Designing a minibinder against DNA-deoxyinosine glycosylase

This site on DNA-deoxyinosine glycosylase poses a mixed chemical problem: nonpolar side chains lie among exposed backbone groups and charged residues. A binder has to cover the greasy parts without stripping water from polar groups that it cannot pair with.

The target sequence is MKTLAQPDDHARCFPPVITPETRLLILGSLPGRQSLAAQQYYAHPRNQFWRLIGEVIDTNLAALPYEARLKRLLAHTIGLWDVVGEAIRPGSLDMRITGAVPNDLTTVLTGLPMLTAIAFNGKTASRVGRHQLFSRTQPATVDTLIDLPSSSPAHTQSYEEKARSWRALKEFIGR

The starting design, a 63-residue minibinder, is QDDLEELKLNIEFVKMVVKILKDDKGDGDLDEDDEEWLKLVPKQLDEYKKLLRRLKRRRRKRQ

Modelled complex:
């Protein structure tokens, strides 16, 4: 029985990159256009994510193929997702409605028994993610929530300022 | 009905996302990908509100 659309046809955000060993989950806000087109997290060439997280795990991730980057993150117990996905749904008159949908953070967290920290990559991720985690009558329980300066380039913070904040992640990862 | 309540929840979610994106733009903190979303989600909200009005009219006619 084939009842599910392909991930790129049904959801424009990727599934979470996690294992049962994940201790740190990094959440972006919304999928970027270049990331969706490339089917790769943080694909925009100016995005500093791979440089920032590479320093956290002492690895030049930008020198690796994408799948190897993911394997290195997972080996250090680091997971990836976004707080918002994109979906295409049928409208009431054969029109499709495309846009932002919440990713079900609560359900994913039930599959992460080793999780000790969630890090939000940027203000938008933090605001949306915290709303989703705590707006229900049963808020999620995670030991630590971390707000990171966005890995997207910005005029207001230098790379080194961002890197200082991101280095705090070292305390929450496995080796 | 499930459709009507699900749509109301979706509208509240999208309203929250629009507000956050607008606030971040006003603060000068909105990156290029988030600016693309700021173009999309207000249109999405308008479409959802239109759909909500249509579903409410259908519900009244059934009663």
């Amino acid at each position: 029985m084939k009842t599910l659309a392909q991930p790129d046809d049904h959801a424009r955000c990727f599934p979470p990159v996690i294992t049962p060993e994940t201790r740190l989950l990094i959440l972006g806000s919304l999928p970027g256009r270049q990331s969706l087109a490339a089917q790769q997290y943080y694909a925009h060439p100016r995005n500093q994510f791979w440089r920032l997280i590479g320093e956290v795990i002492d690895t030049n991730l930008a020198a690796l193929p994408y799948e190897a980057r993911l394997k290195r993150l997972l080996a250090h117990t680091i997971g990836l997702w976004d707080v918002v996905g994109e979906a295409i749904r049928p409208g009431s008159l054969d029109m499709r409605i495309t846009g932002a949908v919440p990713n079900d953070l609560t359900t994913v967290l039930t599959g992460l028994p080793m999780l000790t920290a969630i890090a939000f990559n940027g203000k938008t991720a933090s605001r949306v993610g915290r709303h989703q985690l705590f707006s229900r009558t049963q808020p999620a329980t995670v030991d630590t929530l971390i707000d990171l300066p966005s890995s997207s380039p910005a005029h207001t913070q230098s790379y080194e300022e961002k890197a200082r904040s991101w280095r705090a992640l070292k305390e929450f990862i496995g080796r | 009905q499930d459709d009507l309540e699900e749509l109301k929840l979706n509208i509240e979610f999208v309203k929250m996302v629009v507000k956050i994106l607008k606030d971040d733009k006003g603060d000068g903190d909105l990156d290029e990908d988030d600016e693309e979303w700021l173009k999309l989600v207000p249109k999405q909200l308008d479409e959802y509100k239109k759909l909500l009005r249509r579903l409410k009219r259908r519900r009244r006619k059934r009663q």

The binder presents two helices joined by a loop. Helix 1 lies against target strand residues V84 and A100 to P102 and helical residues from K123 to H131. The loop reaches the target's K123 and S152, and helix 2 runs past its P31, G99 and I97. All structures and outcomes here are computed, and none comes from the bench.

Trial 1. Q44R replaces a helix 2 glutamine that rests on target G99 and hydrogen-bonds to the backbone of A100. In silico, affinity declines relative to the starting design, which is kept. The arginine still meets G99 but bonds to the backbone of target T98 instead, and binder W37 loses contact with G99. The longer side chain probably overshoots glutamine's partner.

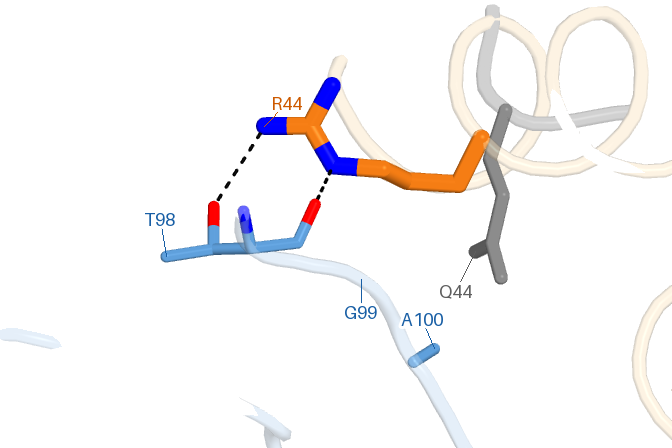
Q44R beside target T98, G99 and A100, with the old side chain gray, the new one orange and target residues blue. Only one of the repeated predictions is pictured each time, with dashes for its possible hydrogen bonds; a bond that most other predictions lack is treated as absent in the text.

Trial 2. F13N changes a helix 1 ring that lies against target V84, A100, V101 and P102. Predicted binding is severely impaired. Asparagine retains only P102 of the four, and the binder shifts on the target. A small amide presumably cannot replace the nonpolar surface that the ring buries.

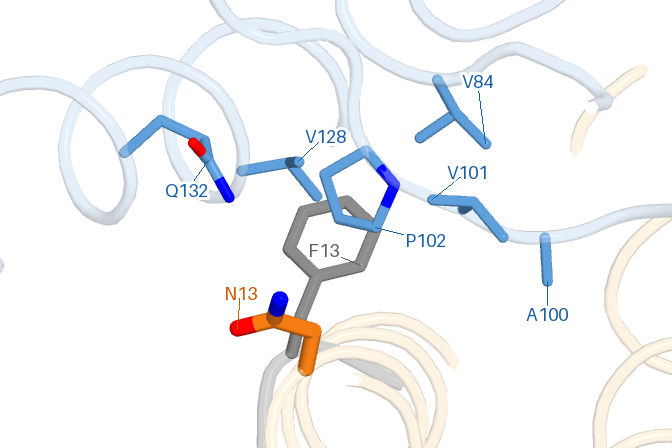
F13N with target V84, A100, V101, P102, V128 and Q132.

Trial 3. V17L/R54E alters one position in each helix, neither in steady contact with the target. The result is a tighter predicted binder than the start, and both edits are carried forward. L17 grazes target L30, V84, A100 and V128, while E54 settles against S92 and L93 and hydrogen-bonds to the L93 backbone. Better nonpolar filling, the new bond or both could be responsible.

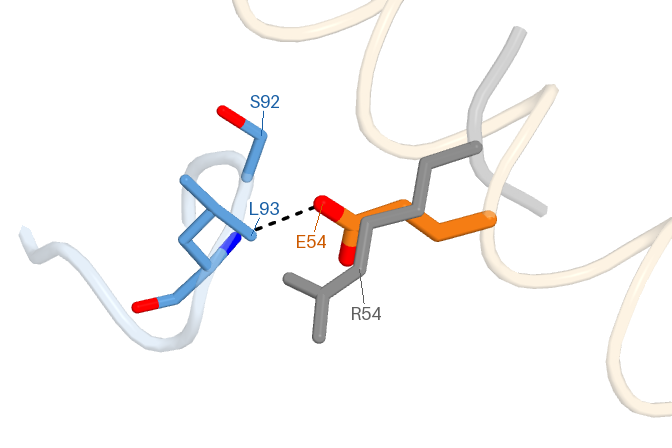
R54E with target S92 and L93.

Trial 4. D27H/D31S removes two carboxylates: D27 in helix 1 pairs with target K123 and R127, and D31 in the loop hydrogen-bonds to target S152. Computed affinity falls below that of the best design so far. H27 finds no steady partner, and S31 only brushes target S152 and A154. Lost polar contacts are the likely cost, though neither edit can be singled out.

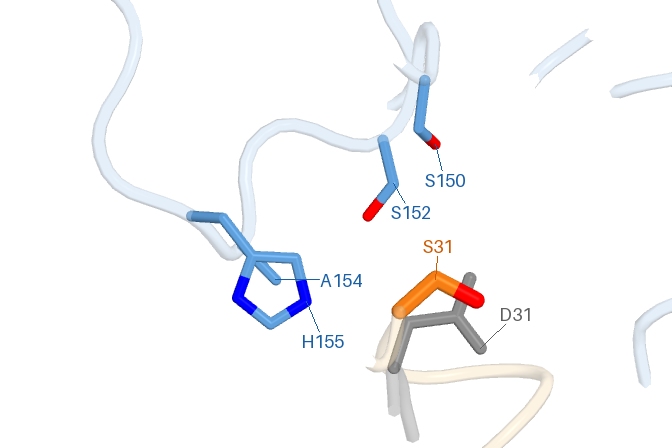
D31S with target S150, S152, A154 and H155.

Trial 5. E36K reverses the charge of a helix 2 residue lying against target R33. Modelled binding is impaired, even though the lysine forms a salt bridge with target E86. An acid may simply be the better neighbour for R33, but the contacts do not settle this.

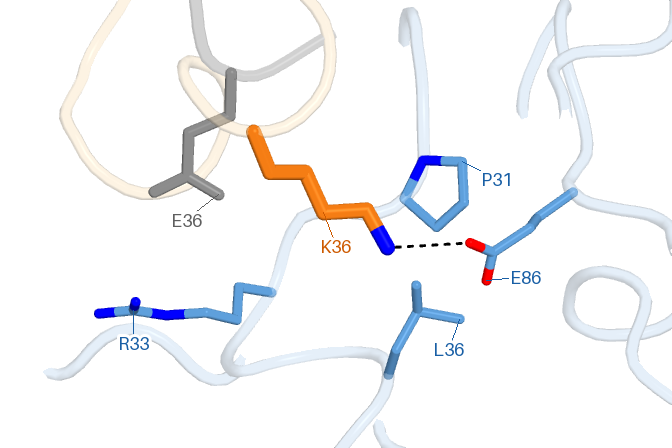
E36K with target P31, R33, L36 and E86.

Trial 6. M16F/I20V changes adjacent turns of helix 1, where M16 touches target V128 and H131, and I20 touches R127 and V128. The variant is predicted to bind about as tightly as the best design so far, and is not adopted. Both new side chains keep those partners, and V20 adds target T124. This patch seems to accept more than one hydrophobic shape.

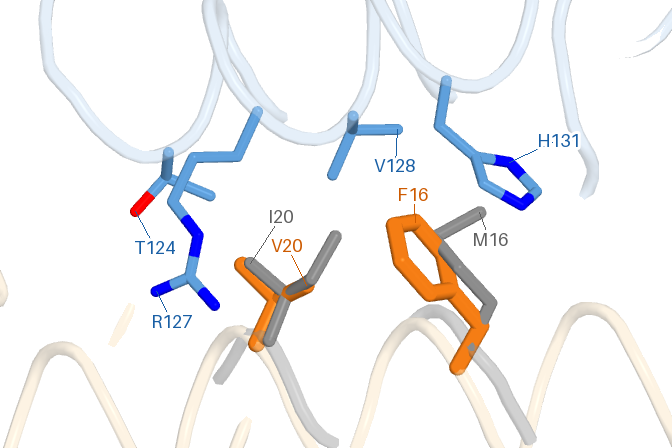
M16F/I20V with target T124, R127, V128 and H131.

Trial 7. Q44V puts a short, branched side chain where glutamine meets target G99 and bonds to the A100 backbone. In silico, affinity drops steeply. Valine touches G99 but cannot make the bond, and binder W37 loses G99 and A100. Binder Y48 picks up a bond to the A100 backbone, apparently without compensating. Valine's modest helix propensity may add to the cost.

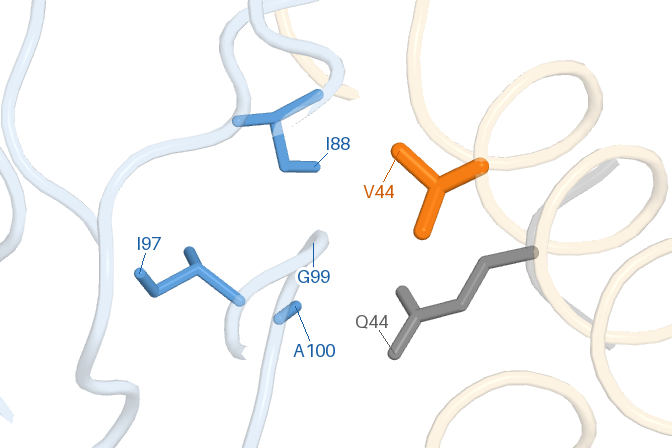
Q44V with target I88, I97, G99 and A100.

Trial 8. L17Y enlarges the helix 1 leucine that lightly touches target L30, V84, A100 and V128. Binding is predicted to weaken. Tyrosine makes fuller contact with the last three, but binder W37 loses its packing against target P31. The ring may be gaining its contacts by crowding the tryptophan.

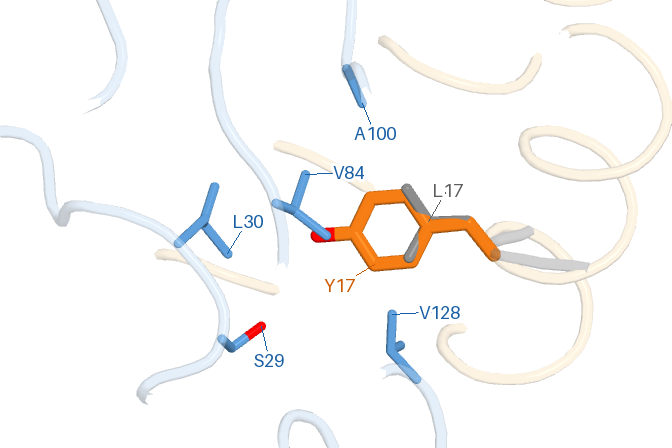
L17Y with target S29, L30, V84, A100 and V128.

Trial 9. D33A trims a helix 2 aspartate that sits against target G32. The resulting binder is modelled to hold about as tightly as the best design so far, which stays unchanged. Alanine skims target L30, P31 and G32. Binder W37 loses its packing on P31, while binder E32, D34 and E36 gain hydrogen bonds, so gains and losses may cancel.

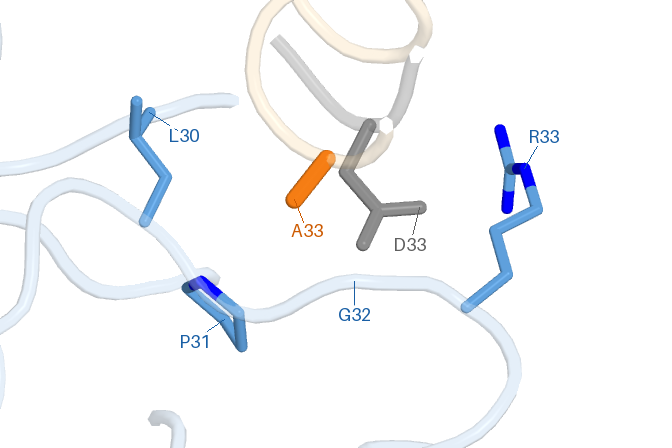
D33A with target L30, P31, G32 and R33.

Trial 10. D29W/E47V replaces a loop aspartate salt-bridged to target K123, and a helix 2 glutamate that touches target I97 and hydrogen-bonds to both the side chain and backbone of S92. Computed affinity declines. W29 still leans on K123, and V47 meets target G91 and I97, but the polar bonds are gone. Packing alone seems a poor exchange at one or both positions.

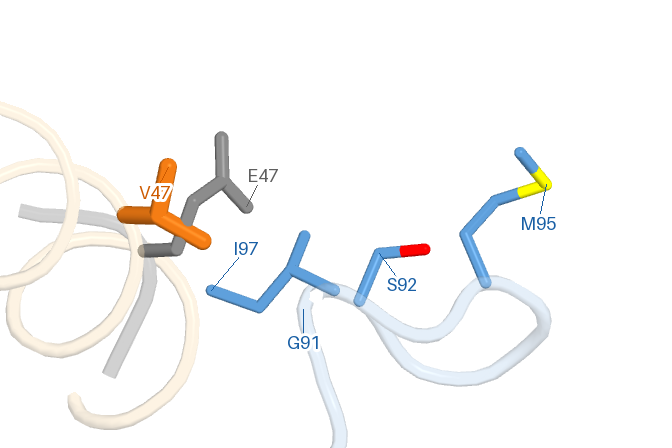
E47V with target G91, S92, M95 and I97.

Trial 11. W37F shrinks the helix 2 ring that spans target L30, P31, E86, G99 and A100 and hydrogen-bonds to the P31 backbone. Predicted binding suffers badly. Phenylalanine reaches only target L30, V84 and A100, and the binder repositions. Both the breadth of the indole and its NH donor probably matter.

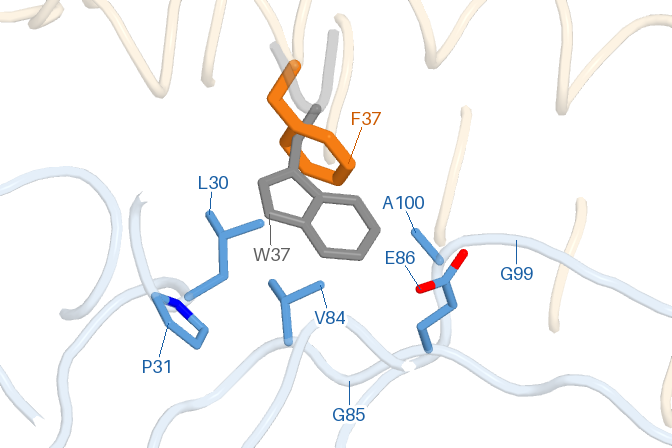
W37F with target L30, P31, V84, G85, E86, G99 and A100.

Trial 12. Q44M exchanges the glutamine bonded to the target's A100 backbone for a nonpolar chain of similar length. This gives a looser predicted binder than the best design so far. Methionine lies on target G99 and A100 without the bond, and binder W37 loses target E86 and G99. Matching glutamine's reach is apparently not enough without its amide.

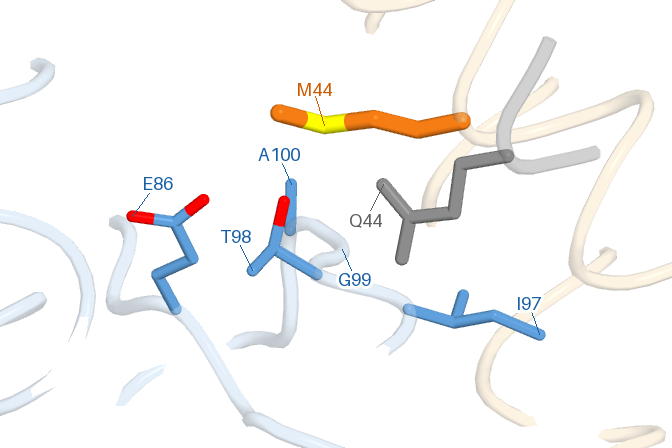
Q44M with target E86, I97, T98, G99 and A100.

Trial 13. E6L/M16G edits helix 1, where E6 just reaches target R89 and M16 covers target V128 and H131. In silico, affinity decreases. Neither new residue holds a steady contact. Glycine removes nonpolar surface and may loosen the helix, although losing the acid near R89 could also contribute.

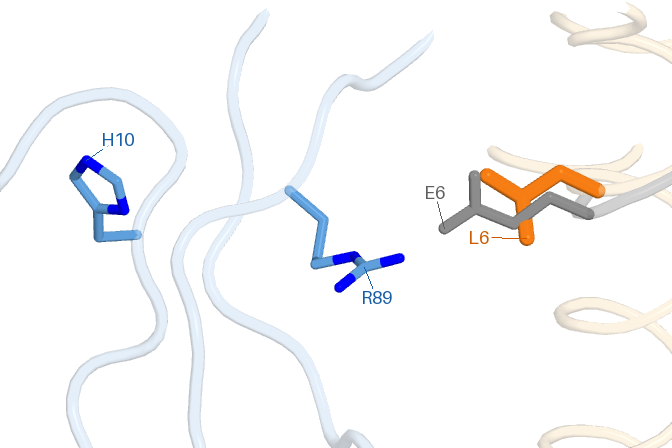
E6L with target H10 and R89.

Trial 14. L21N/E54R changes a helix 1 leucine that grazes target L30 and T124, and restores arginine where E54 engages target S92 and L93. Modelled binding is greatly impaired. Neither replacement keeps a steady partner, the binder shifts, and helix 1 loses contacts with target K123, T124 and V128. The result fits a useful role for E54, but asparagine could also be disturbing the packing of helix 1.

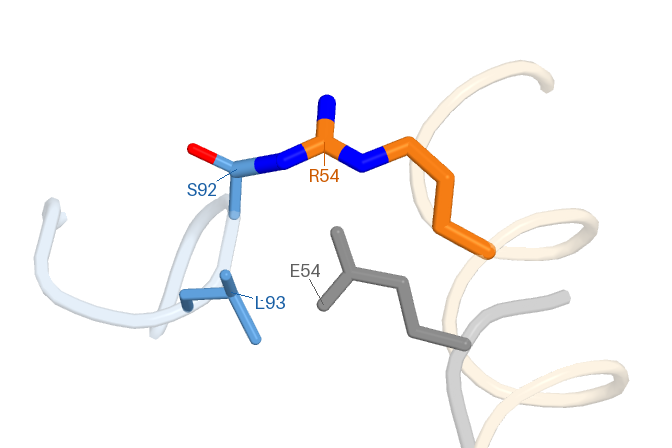
E54R with target S92 and L93.

Trial 15. D24V replaces a helix 1 aspartate that hydrogen-bonds to target T124 and forms a salt bridge with R127. The variant is predicted to bind more tightly than the best design so far, and the edit is carried forward. Valine lies against target K123 and R127, plausibly on their aliphatic stems, where it would cost less to desolvate than a carboxylate. Binder D27 loses its bridge to K123, but binder E6, F13 and L17 gain contacts with target R89, A100 and V84 respectively, which may also help.

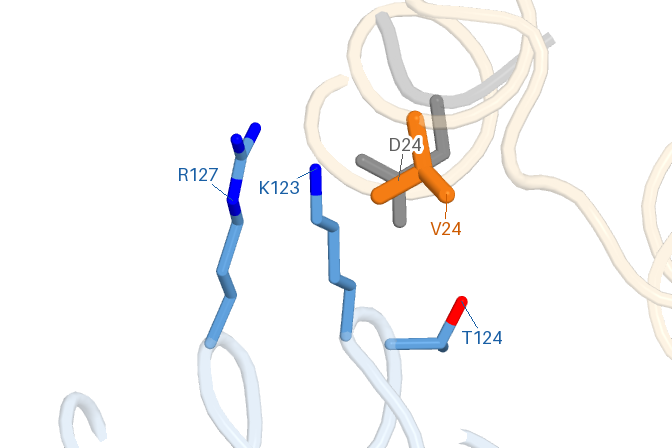
D24V with target K123, T124 and R127.

Trial 16. I20K/D31L alters the helix 1 isoleucine on target R127 and V128, and the loop aspartate that now bonds to target S150 and touches S152. Computed affinity falls. K20 keeps only V128, and L31 moves to target A154. A positive charge near R127, the missing hydrogen bond or both could explain it.

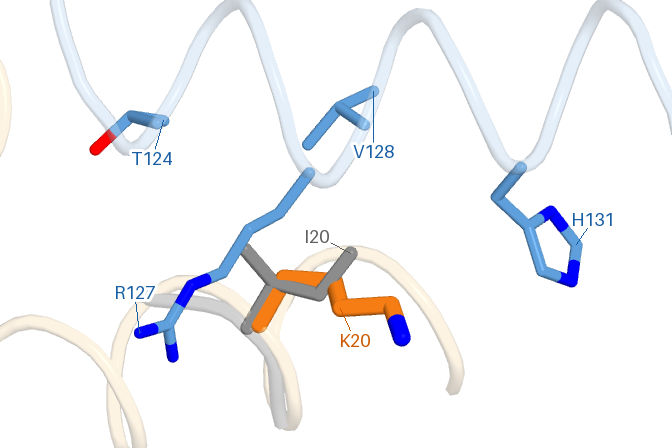
I20K with target T124, R127, V128 and H131.

Trial 17. Q44R/R58E changes two helix 2 residues, the glutamine on target G99 and A100 and an arginine in marginal contact with target D94. Predicted binding is weakened. R44 again bonds to the target's T98 backbone, and here comes close to the like charge of target R12. E58 has no steady partner, the binder shifts, and its W37 loses target E86 and G99. Since Q44R was unfavorable alone in trial 1, it probably contributes here.

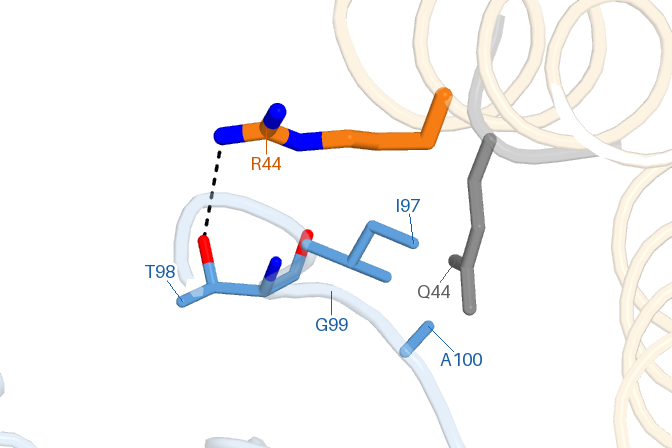
Q44R with target I97, T98, G99 and A100.

The best design overall carries V17L/D24V/R54E. It is predicted to bind far better than the start, and its interface is modelled with confidence.

Its sequence is QDDLEELKLNIEFVKMLVKILKDVKGDGDLDEDDEEWLKLVPKQLDEYKKLLRELKRRRRKRQ

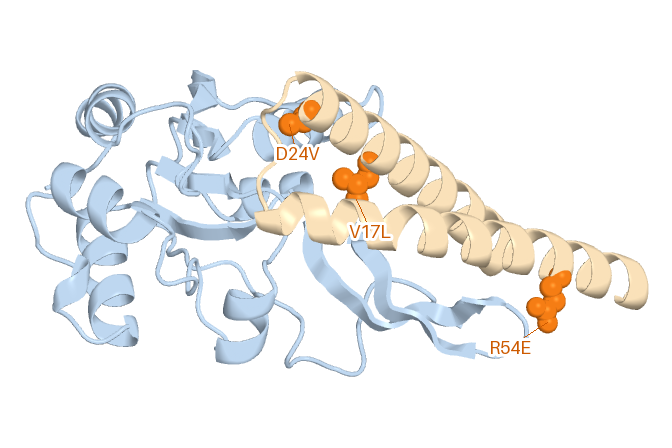
The final complex, with the target pale blue, the binder pale orange and side chains that differ from the start as orange spheres.

The predictions favor an interface built on binder F13, W37 and Q44. Position 13 wants a broad nonpolar ring over target V84 and A100 to P102. Position 37 wants tryptophan, which both packs widely and bonds to the target's P31 backbone. Position 44 wants glutamine: arginine, valine and methionine all lose its bond to the target's A100 backbone and disturb the contacts of W37.

Along helix 1, the predictions favor hydrophobic side chains at 16 and 20, with some freedom of shape, leucine over tyrosine at 17, and valine over aspartate at 24. They favor glutamate over lysine at 36, while 33 tolerates alanine. The acids at binder 27, 29, 31, 47 and 54 look worth keeping, as does L21, though that evidence comes from paired edits. The changes to avoid are shrinking the two aromatic anchors, putting polar side chains into the nonpolar face of helix 1, and trading hydrogen bonds to the target's backbone for packing alone.